Substitutions in a minibinder against guanylate kinase

The target is guanylate kinase from Actinomycetes.

Target sequence: MTGIILYGPPASGKSTITRTLTALDSRLQLLRRLKAGEGRRAEYRMTTYAHLQQLRSRGEILWENTAYSSVYAVDRPELSRLVEAGKVPVVHLGQPDAVKALLSCTSMAWLVVSLTCPRPVAMARIEARNTGDDSARRLTWDQTAPLAVTDLKIDTSAVTPEWAAALIRSAHQVIAGGASVRSVAPGR

Starting binder sequence: MSDDEERREYTLELDADHAAPPPDAPIVVVLDLGDGDARIVVTFVPDAVTPDGRYTFRVLMRRVPR

Co-folded model of the target and the binder:
Amino acid sequence: MTGIILYGPPASGKSTITRTLTALDSRLQLLRRLKAGEGRRAEYRMTTYAHLQQLRSRGEILWENTAYSSVYAVDRPELSRLVEAGKVPVVHLGQPDAVKALLSCTSMAWLVVSLTCPRPVAMARIEARNTGDDSARRLTWDQTAPLAVTDLKIDTSAVTPEWAAALIRSAHQVIAGGASVRSVAPGR
Amino acid sequence: MSDDEERREYTLELDADHAAPPPDAPIVVVLDLGDGDARIVVTFVPDAVTPDGRYTFRVLMRRVPR
């Protein structure tokens, strides 16, 4: 089983590309991280600090971090649920140590995709979203270190989400040894 | 007429432990986008094996009209 890691700062296109991947191949699904704390709820599984402590005590946290006064976690039960349902987990990460943790703490292979975008484009995207947390998102963007080793790099300012998703889906097929998703017979 | 209206190149590096050895020939993946106006053709051309044993591909992507 091969999962997908989308690595990048805020406004790098992770959410849009993931939705496009799922539309292209319904097996590819976001692993929604746990979040304890206030603020944005979209694309998270909201939980309590007590539940996170329970998971920690059982060794079921693959990665956790604190940002914006909230705790975020990638949990083993959700990864297992997706894999056991025959899905390909898509995981959004923004810390190099988080990538290292998934590579070392799971028996899975991972296609590691770095999403990049020039700083002026990222800042414009943050401002246009108008989410009320622009300063925190800019800080997180500036704090997101590049990966030293990655399988694939995509400049999301240069291509559409459909282009990026097609590239990622195709690369995943090559790794997994499967047939193409929308293979069309030659001659068309 | 050109069948390549937009194209880009990428590098893909794969761990040999998690992928079959690359074939001698390119691997071609064709994707029809949902609105039906175009196809994306992705060609994975085997390139090199790094000193640490990772397979590399030159990846050629083209958008072509249907």

All structures and outcomes here are computed rather than measured, with each effect judged at the predicted binding interface.

What does p.Leu12Phe do to the starting binder? Leu12, on its first strand, rests against target Asp151 and Ala171.

Result: The modelled interface deteriorates. Phe12 also reaches target Leu152, Val174 and Ile175, but binder Tyr10 loses its hydrogen bond to target Trp163. The larger ring may gain its contacts by unsettling the rest of the strand.

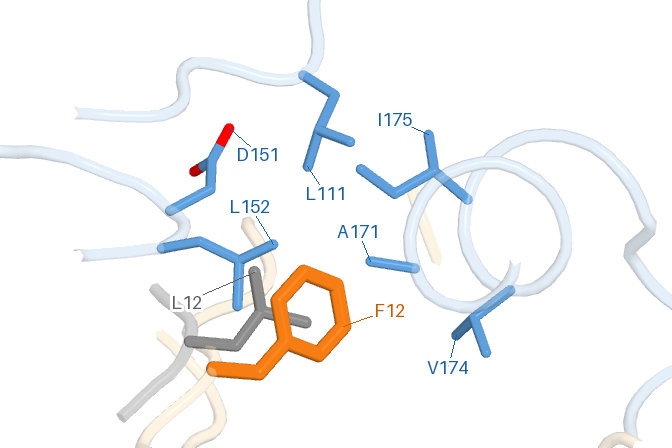
The site of p.Leu12Phe, with the old side chain gray, the new one orange, and target residues including Asp151, Ala171 and Ile175 blue. The close-ups each come from a single predicted structure, whose polar contacts are dashed; the discussion ignores those that don't recur across predictions.

How does p.Tyr10Gln fare? Binder Tyr10, on the same strand, hydrogen-bonds to target Trp163 and lies against Leu167.

Result: This candidate is expected to be a far weaker binder. The binder moves, and Gln10 only grazes target Lys153, Ile154 and Leu167. A flexible amide probably cannot replace the ring's broad surface.

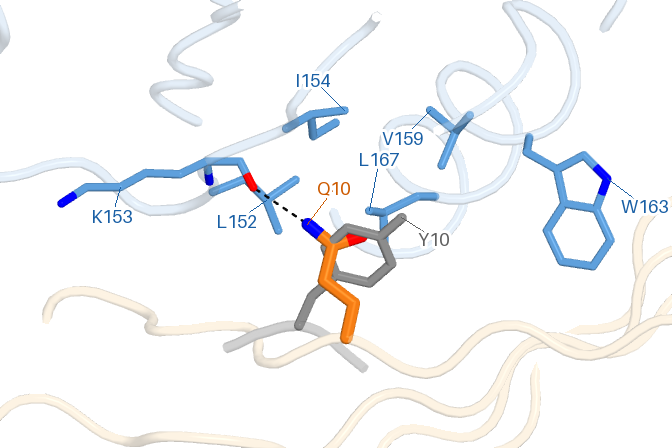
p.Tyr10Gln with target Lys153, Ile154, Trp163 and Leu167.

What follows from p.Arg7Ala? Binder Arg7, also on the first strand, has no lasting contact with the target.

Result: The modelled interface is about as good as before, and the starting design remains the incumbent. Neighbouring contacts lapse, including that of binder Glu6 with target Trp163, apparently at little cost.

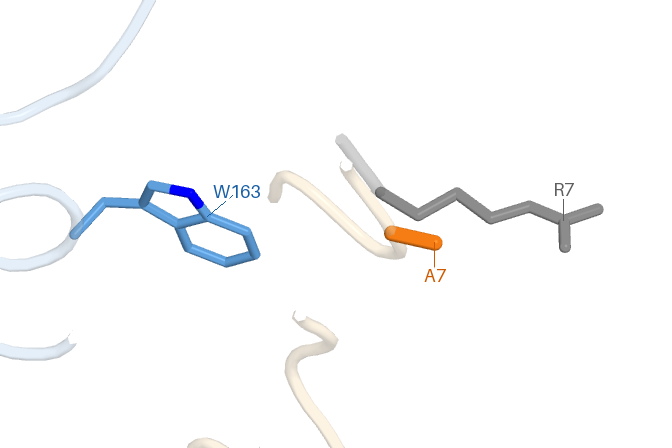
p.Arg7Ala with target Trp163.

What happens with p.Leu12Ile, which puts an isomer in place of the binder leucine touching target Asp151 and Ala171?

Result: A weaker binder is expected. Ile12 meets target Leu152 instead, the binder repositions, and its Tyr10 again loses the hydrogen bond. Since size is unchanged, branching next to the backbone seems to fit less well.

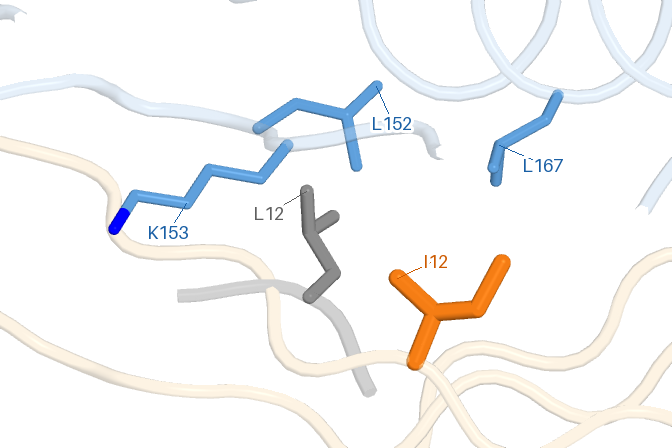
p.Leu12Ile with target Leu152, Lys153 and Leu167, the old binder overlaid on the new pose.

How does p.Arg7Trp + p.Leu12Phe + p.Leu31Ala + p.Arg63Leu compare? Binder Arg7 has no steady partner, and Leu12 touches target Asp151 and Ala171. Leu31, on the binder's second strand, meets target Ala166, while Arg63, on its fourth, brushes target Thr160 and Trp163.

Result: The modelled interface deteriorates. Trp7 finds no partner, Ala31 keeps target Ala166, and Leu63 skims target Trp163. Phe12 again spreads its contacts while Tyr10 loses its bond, so it plausibly contributes, though the effects cannot be separated.

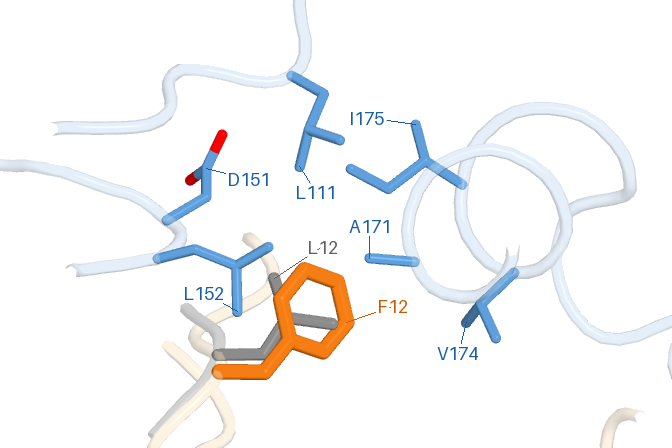
p.Leu12Phe with target Leu111, Leu152, Val174 and Ile175.

What does p.Leu31Thr do at the second-strand position that touches target Ala166?

Result: The modelled interface improves, and this candidate becomes the incumbent. Thr31 keeps target Ala166 and adds target Leu24. Threonine is compact and generally favors strands, which may help it sit against both helical residues.

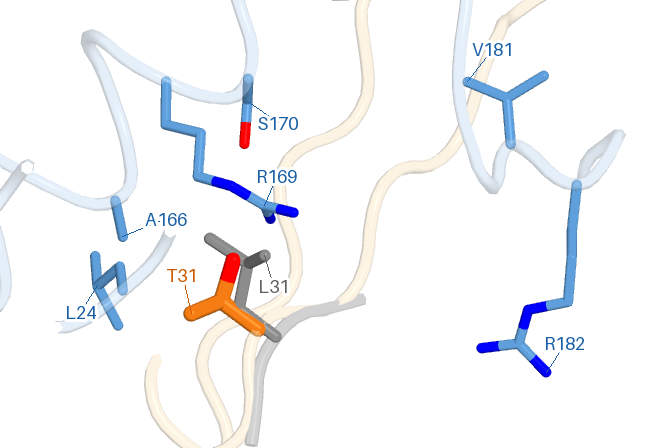
p.Leu31Thr with target Leu24, Ala166, Arg169 and Ser170.

What comes of p.Thr43Phe? Thr43, on the binder's third strand, makes no regular contact with the target.

Result: A far weaker binder is expected, and it can no longer be placed reliably on the target. The contacts do not explain why, although a bulky ring might disturb the binder's own sheet.

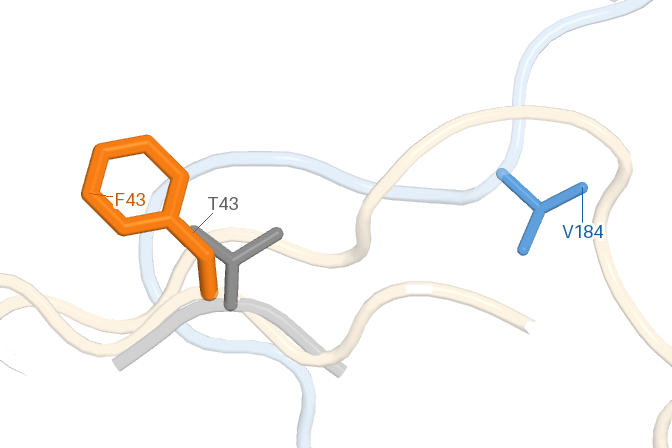
p.Thr43Phe with target Val184.

How does p.His18Arg + p.Pro22Leu + p.Val28Ser + p.Met61Gln fare? In the binder, helical His18 touches target Ala109, and loop residue Pro22 has no steady partner. Second-strand Val28 meets target Val184, and fourth-strand Met61 lies against target Trp163 and Leu167.

Result: This candidate is expected to be a stronger binder, and all four substitutions pass into the incumbent. Arg18 forms a salt bridge with target Asp151. Gln61 keeps methionine's contacts and hydrogen-bonds to the backbone of target Trp163. Leu22 remains unengaged, and Ser28 grazes target Ser183. The new polar pairings may explain the gain, but neither is tested alone.

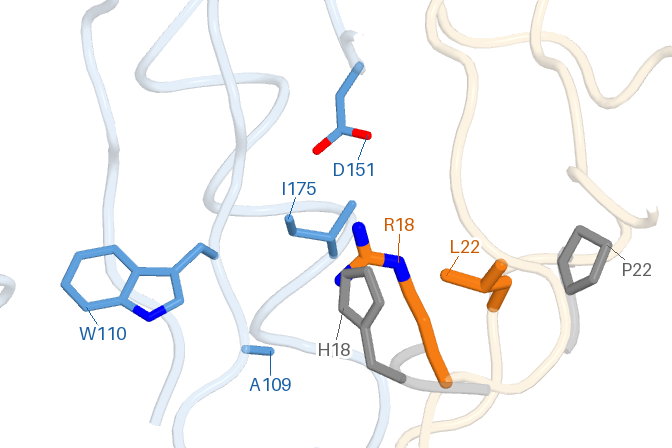
p.His18Arg + p.Pro22Leu with target Ala109, Trp110, Asp151 and Ile175.

What is the effect of p.Glu6Arg + p.Glu13Ile + p.Leu14Gly + p.Asp32Pro? On the binder's first strand, Glu13 pairs backbone to backbone with target Asp151, and Leu14 touches target Asp151 and Ile175. Binder Glu6, in a loop, and Asp32, on the second strand, brush target Trp163 and Leu24 respectively.

Result: The modelled interface deteriorates. Ile13 keeps the backbone bond and Arg6 the faint contact, but Gly14 scarcely reaches the target and Pro32 has no partner. The binder moves, and its Arg18 trades the salt bridge for contacts with target Ile175. Glycine and proline both suit strands poorly, so either could contribute.

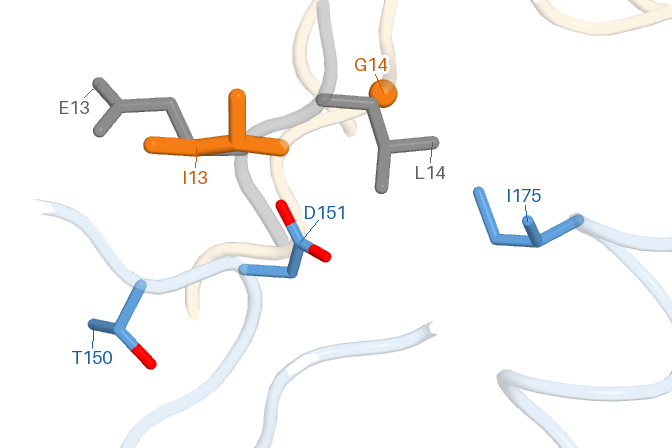
p.Glu13Ile + p.Leu14Gly with target Thr150, Asp151 and Ile175.

What happens with p.Tyr10Phe? It removes the hydroxyl from the binder residue that bonds to target Trp163 and rests on Leu167.

Result: Predicted binding is about the same, and the incumbent stays. The binder shifts and the hydrogen bond disappears, but Phe10 still covers target Leu167. Set beside p.Tyr10Gln, this suggests that the ring matters more than the bond.

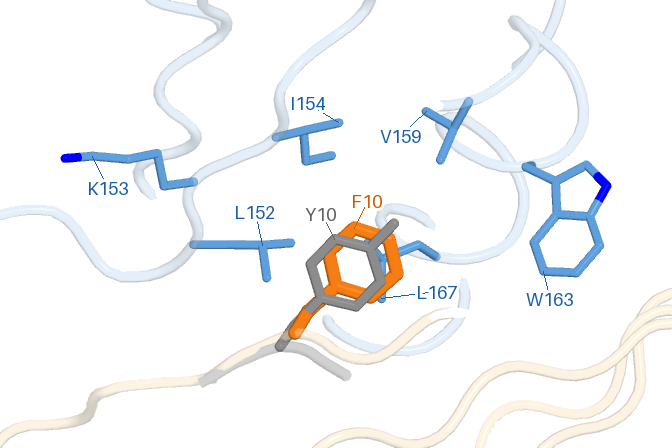
p.Tyr10Phe with target Val159, Trp163 and Leu167.

What does p.Arg39Ser do? Arg39, on the binder's third strand, has no consistent target partner.

Result: The modelled interface holds level, and the substitution is not kept. Ser39 is equally unengaged, so the charge here probably matters little.

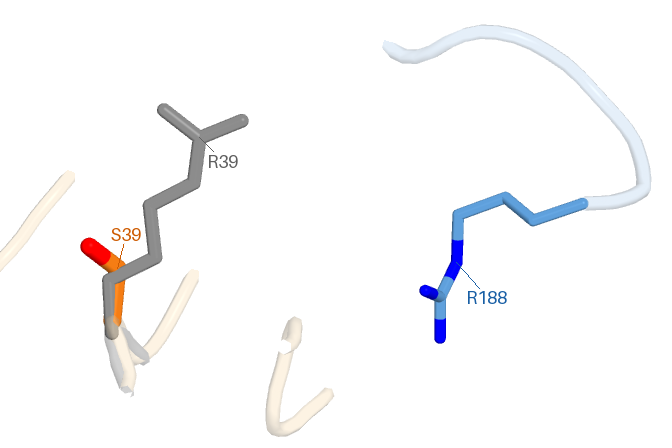
p.Arg39Ser with target Arg188.

How does p.Val30Leu + p.Asp32Trp + p.Phe44Arg + p.Gln61Asn compare? On the binder's second strand, Val30 touches target Val184 and Asp32 grazes target Leu24. Third-strand Phe44 covers target Ser170, Ala171 and Val174, while binder Gln61 bonds to target Trp163 and touches Leu167.

Result: A far weaker binder is expected, with no dependable placement on the target. Putting a charge where Phe44 covers a largely nonpolar patch is a plausible cause, but the other substitutions may share the blame.

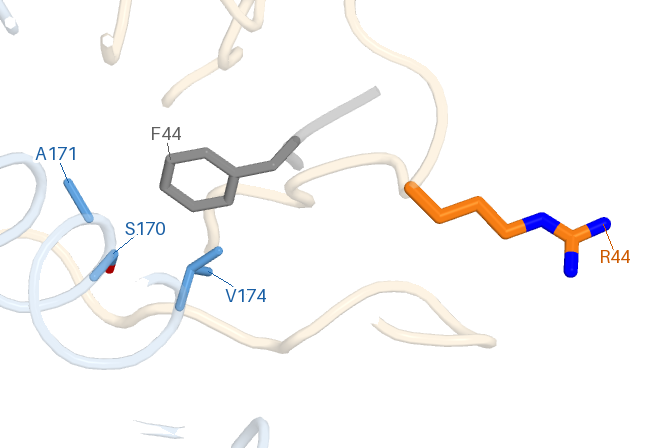
p.Phe44Arg with target Ser170, Ala171 and Val174, the variant overlaid on the earlier design's pose.

What follows from p.Ala25Arg? Ala25 sits in a binder loop without a lasting target contact.

Result: The modelled interface improves, making this candidate the incumbent. Arg25 only brushes target Ala185, so the contacts leave the gain largely unexplained.

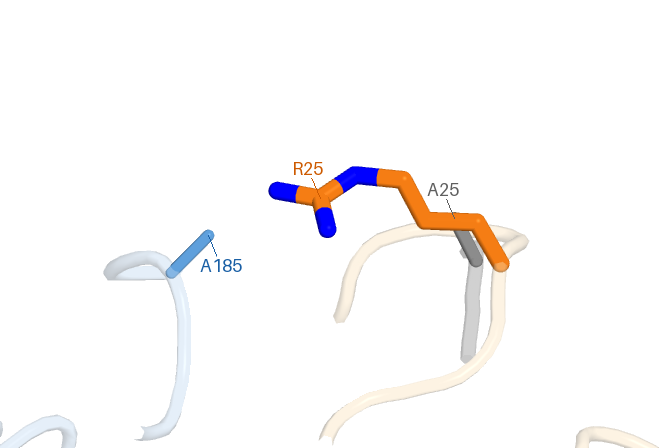
p.Ala25Arg with target Ala185.

What comes of p.Arg63Phe? In the incumbent, fourth-strand Arg63 lies against target Trp163.

Result: This candidate is expected to be a weaker binder. Phe63 hardly meets the tryptophan, and binder Leu22 loses a contact it now has with target Val174. Arginine's long, flexible side chain may reach the indole more easily than a rigid ring can.

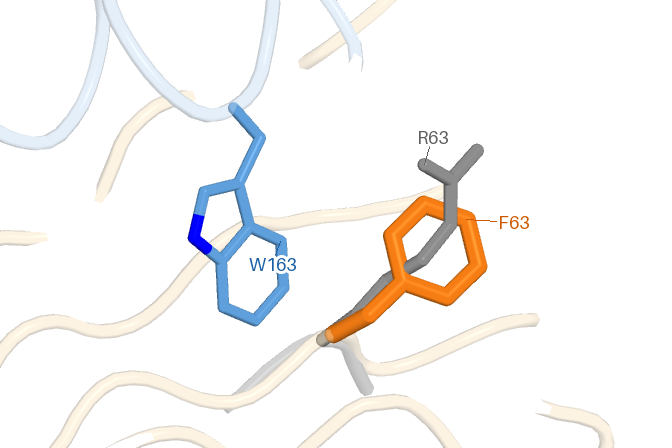
p.Arg63Phe with target Trp163.

How does p.Leu12His fare? In the incumbent, Leu12 rests against target Asp151.

Result: The modelled interface deteriorates sharply. His12 meets target Leu152 as the binder moves. Binder Thr31 gains a hydrogen bond to target Arg169, but binder Tyr10 and Glu13 lose theirs to target Trp163 and Asp151. As with phenylalanine and isoleucine, a changed shape seems to unseat the strand, and polarity may add to the cost.

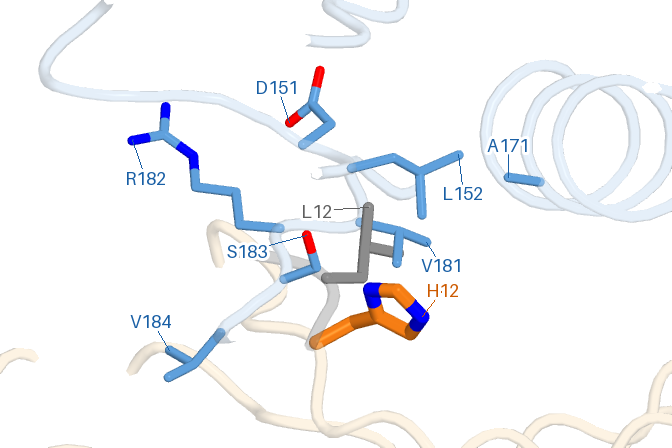
p.Leu12His with target Asp151, Leu152 and Ala171.

What is the effect of p.Ile40Lys? Ile40, on the binder's third strand, sits against target Trp163 and Ala166.

Result: A much weaker binder is expected, and no trustworthy bound arrangement emerges. Lysine probably brings a charge into a nonpolar contact, where shedding its water is costly.

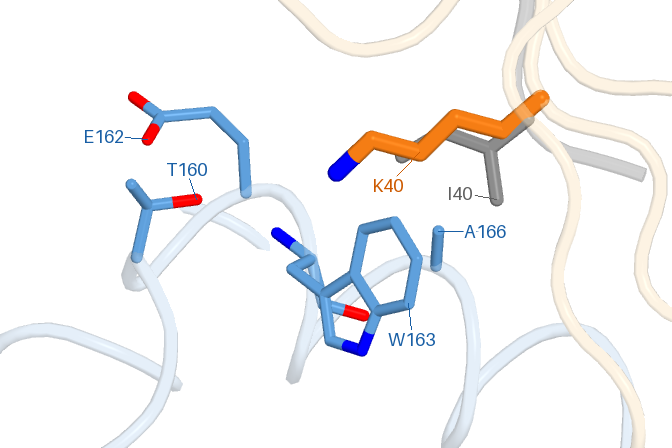
p.Ile40Lys with target Glu162, Trp163 and Ala166, the variant overlaid on the earlier design's pose.

What happens with p.Tyr10Gln + p.Arg18Asn + p.Ile27Val + p.Ser28Thr? Binder Tyr10 engages target Trp163 and Leu167, and binder Arg18 links to target Asp151 and the backbone of Trp110. On the binder's second strand, Ile27 touches target Val174, while Ser28 has no steady partner.

Result: The modelled interface deteriorates. Gln10 bonds to the backbone of target Lys153, Val27 meets target Val181, and Thr28 pairs backbones with target Arg182, but Asn18 makes only glancing contacts. The new bonds apparently do not repay the lost ring and salt bridge, though no single cause is isolated.

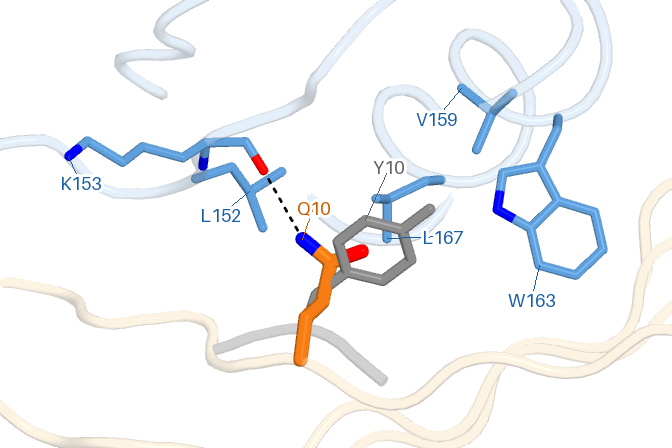
p.Tyr10Gln with target Lys153, Trp163 and Leu167.

How does p.Glu5Tyr + p.Glu13Tyr + p.Leu22Tyr + p.Val29Ala compare? In the binder's loops, Glu5 hydrogen-bonds to target Thr160 and touches Trp163, and Leu22 meets target Val174. On its strands, Glu13 pairs with the backbone of target Asp151, and Val29 touches target Ser170.

Result: A weaker binder is expected. Tyr5 lies against target Val159, Thr160 and Trp163 without glutamate's hydrogen bonds, and Tyr22 loses target Val174. Binder Tyr13 and Ala29 keep the old partners, while binder Asp15 comes close to the like-charged target Asp151. Lost contacts and repulsion could both contribute.

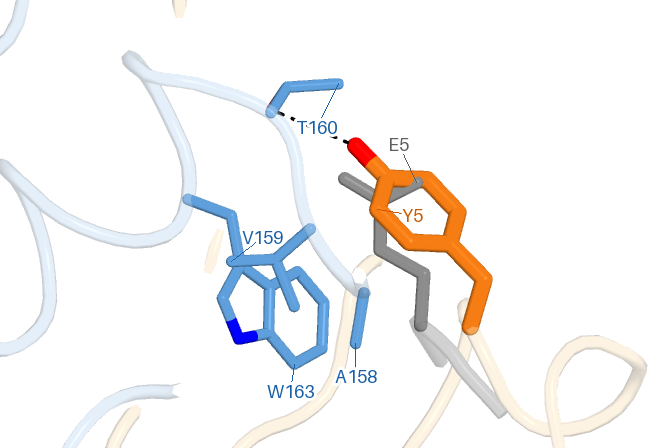
p.Glu5Tyr with target Ala158, Val159, Thr160 and Trp163.

The best design overall carries p.His18Arg + p.Pro22Leu + p.Ala25Arg + p.Val28Ser + p.Leu31Thr + p.Met61Gln. Its interface is confidently modelled, and it is expected to be a far stronger binder than the starting design.

Final binder sequence: MSDDEERREYTLELDADRAAPLPDRPISVVTDLGDGDARIVVTFVPDAVTPDGRYTFRVLQRRVPR

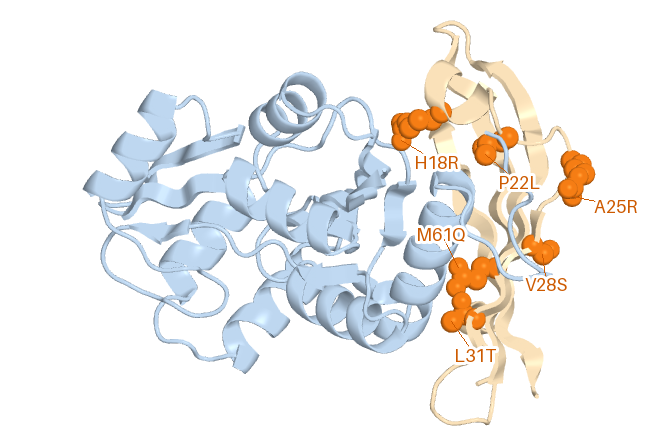
The whole final complex, with the target pale blue, the binder pale orange, and side chains that differ from the start as orange spheres.

The predictions favor a largely nonpolar binder sheet laid against the target's helical surface from Trp163 to Ile175. On the binder, that means an aromatic ring at 10, leucine at 12 and isoleucine at 40. Binder Leu14, Ile27, Val29 and Phe44 extend this surface, though they are only changed in combinations.

Polar residues are favored at particular binder positions: threonine at 31 beside target Leu24 and Ala166, arginine at 63 against target Trp163 and, for unclear reasons, arginine at 25. Target Asp151 takes a backbone bond from binder position 13 and salt bridges from binder Arg18 and Arg54. Binder Glu5 and Gln61 hydrogen-bond to target Thr160 and Trp163 respectively. The separate worth of these bonds is untested.

The predictions disfavor reshaping binder Leu12, replacing the ring at 10 with glutamine, and placing phenylalanine at 43 or 63. They also argue against a positive charge at 40 and, less certainly, against one at 44 or glycine and proline in the strands. Extra contacts at one position are worth little if they displace the rest of the interface.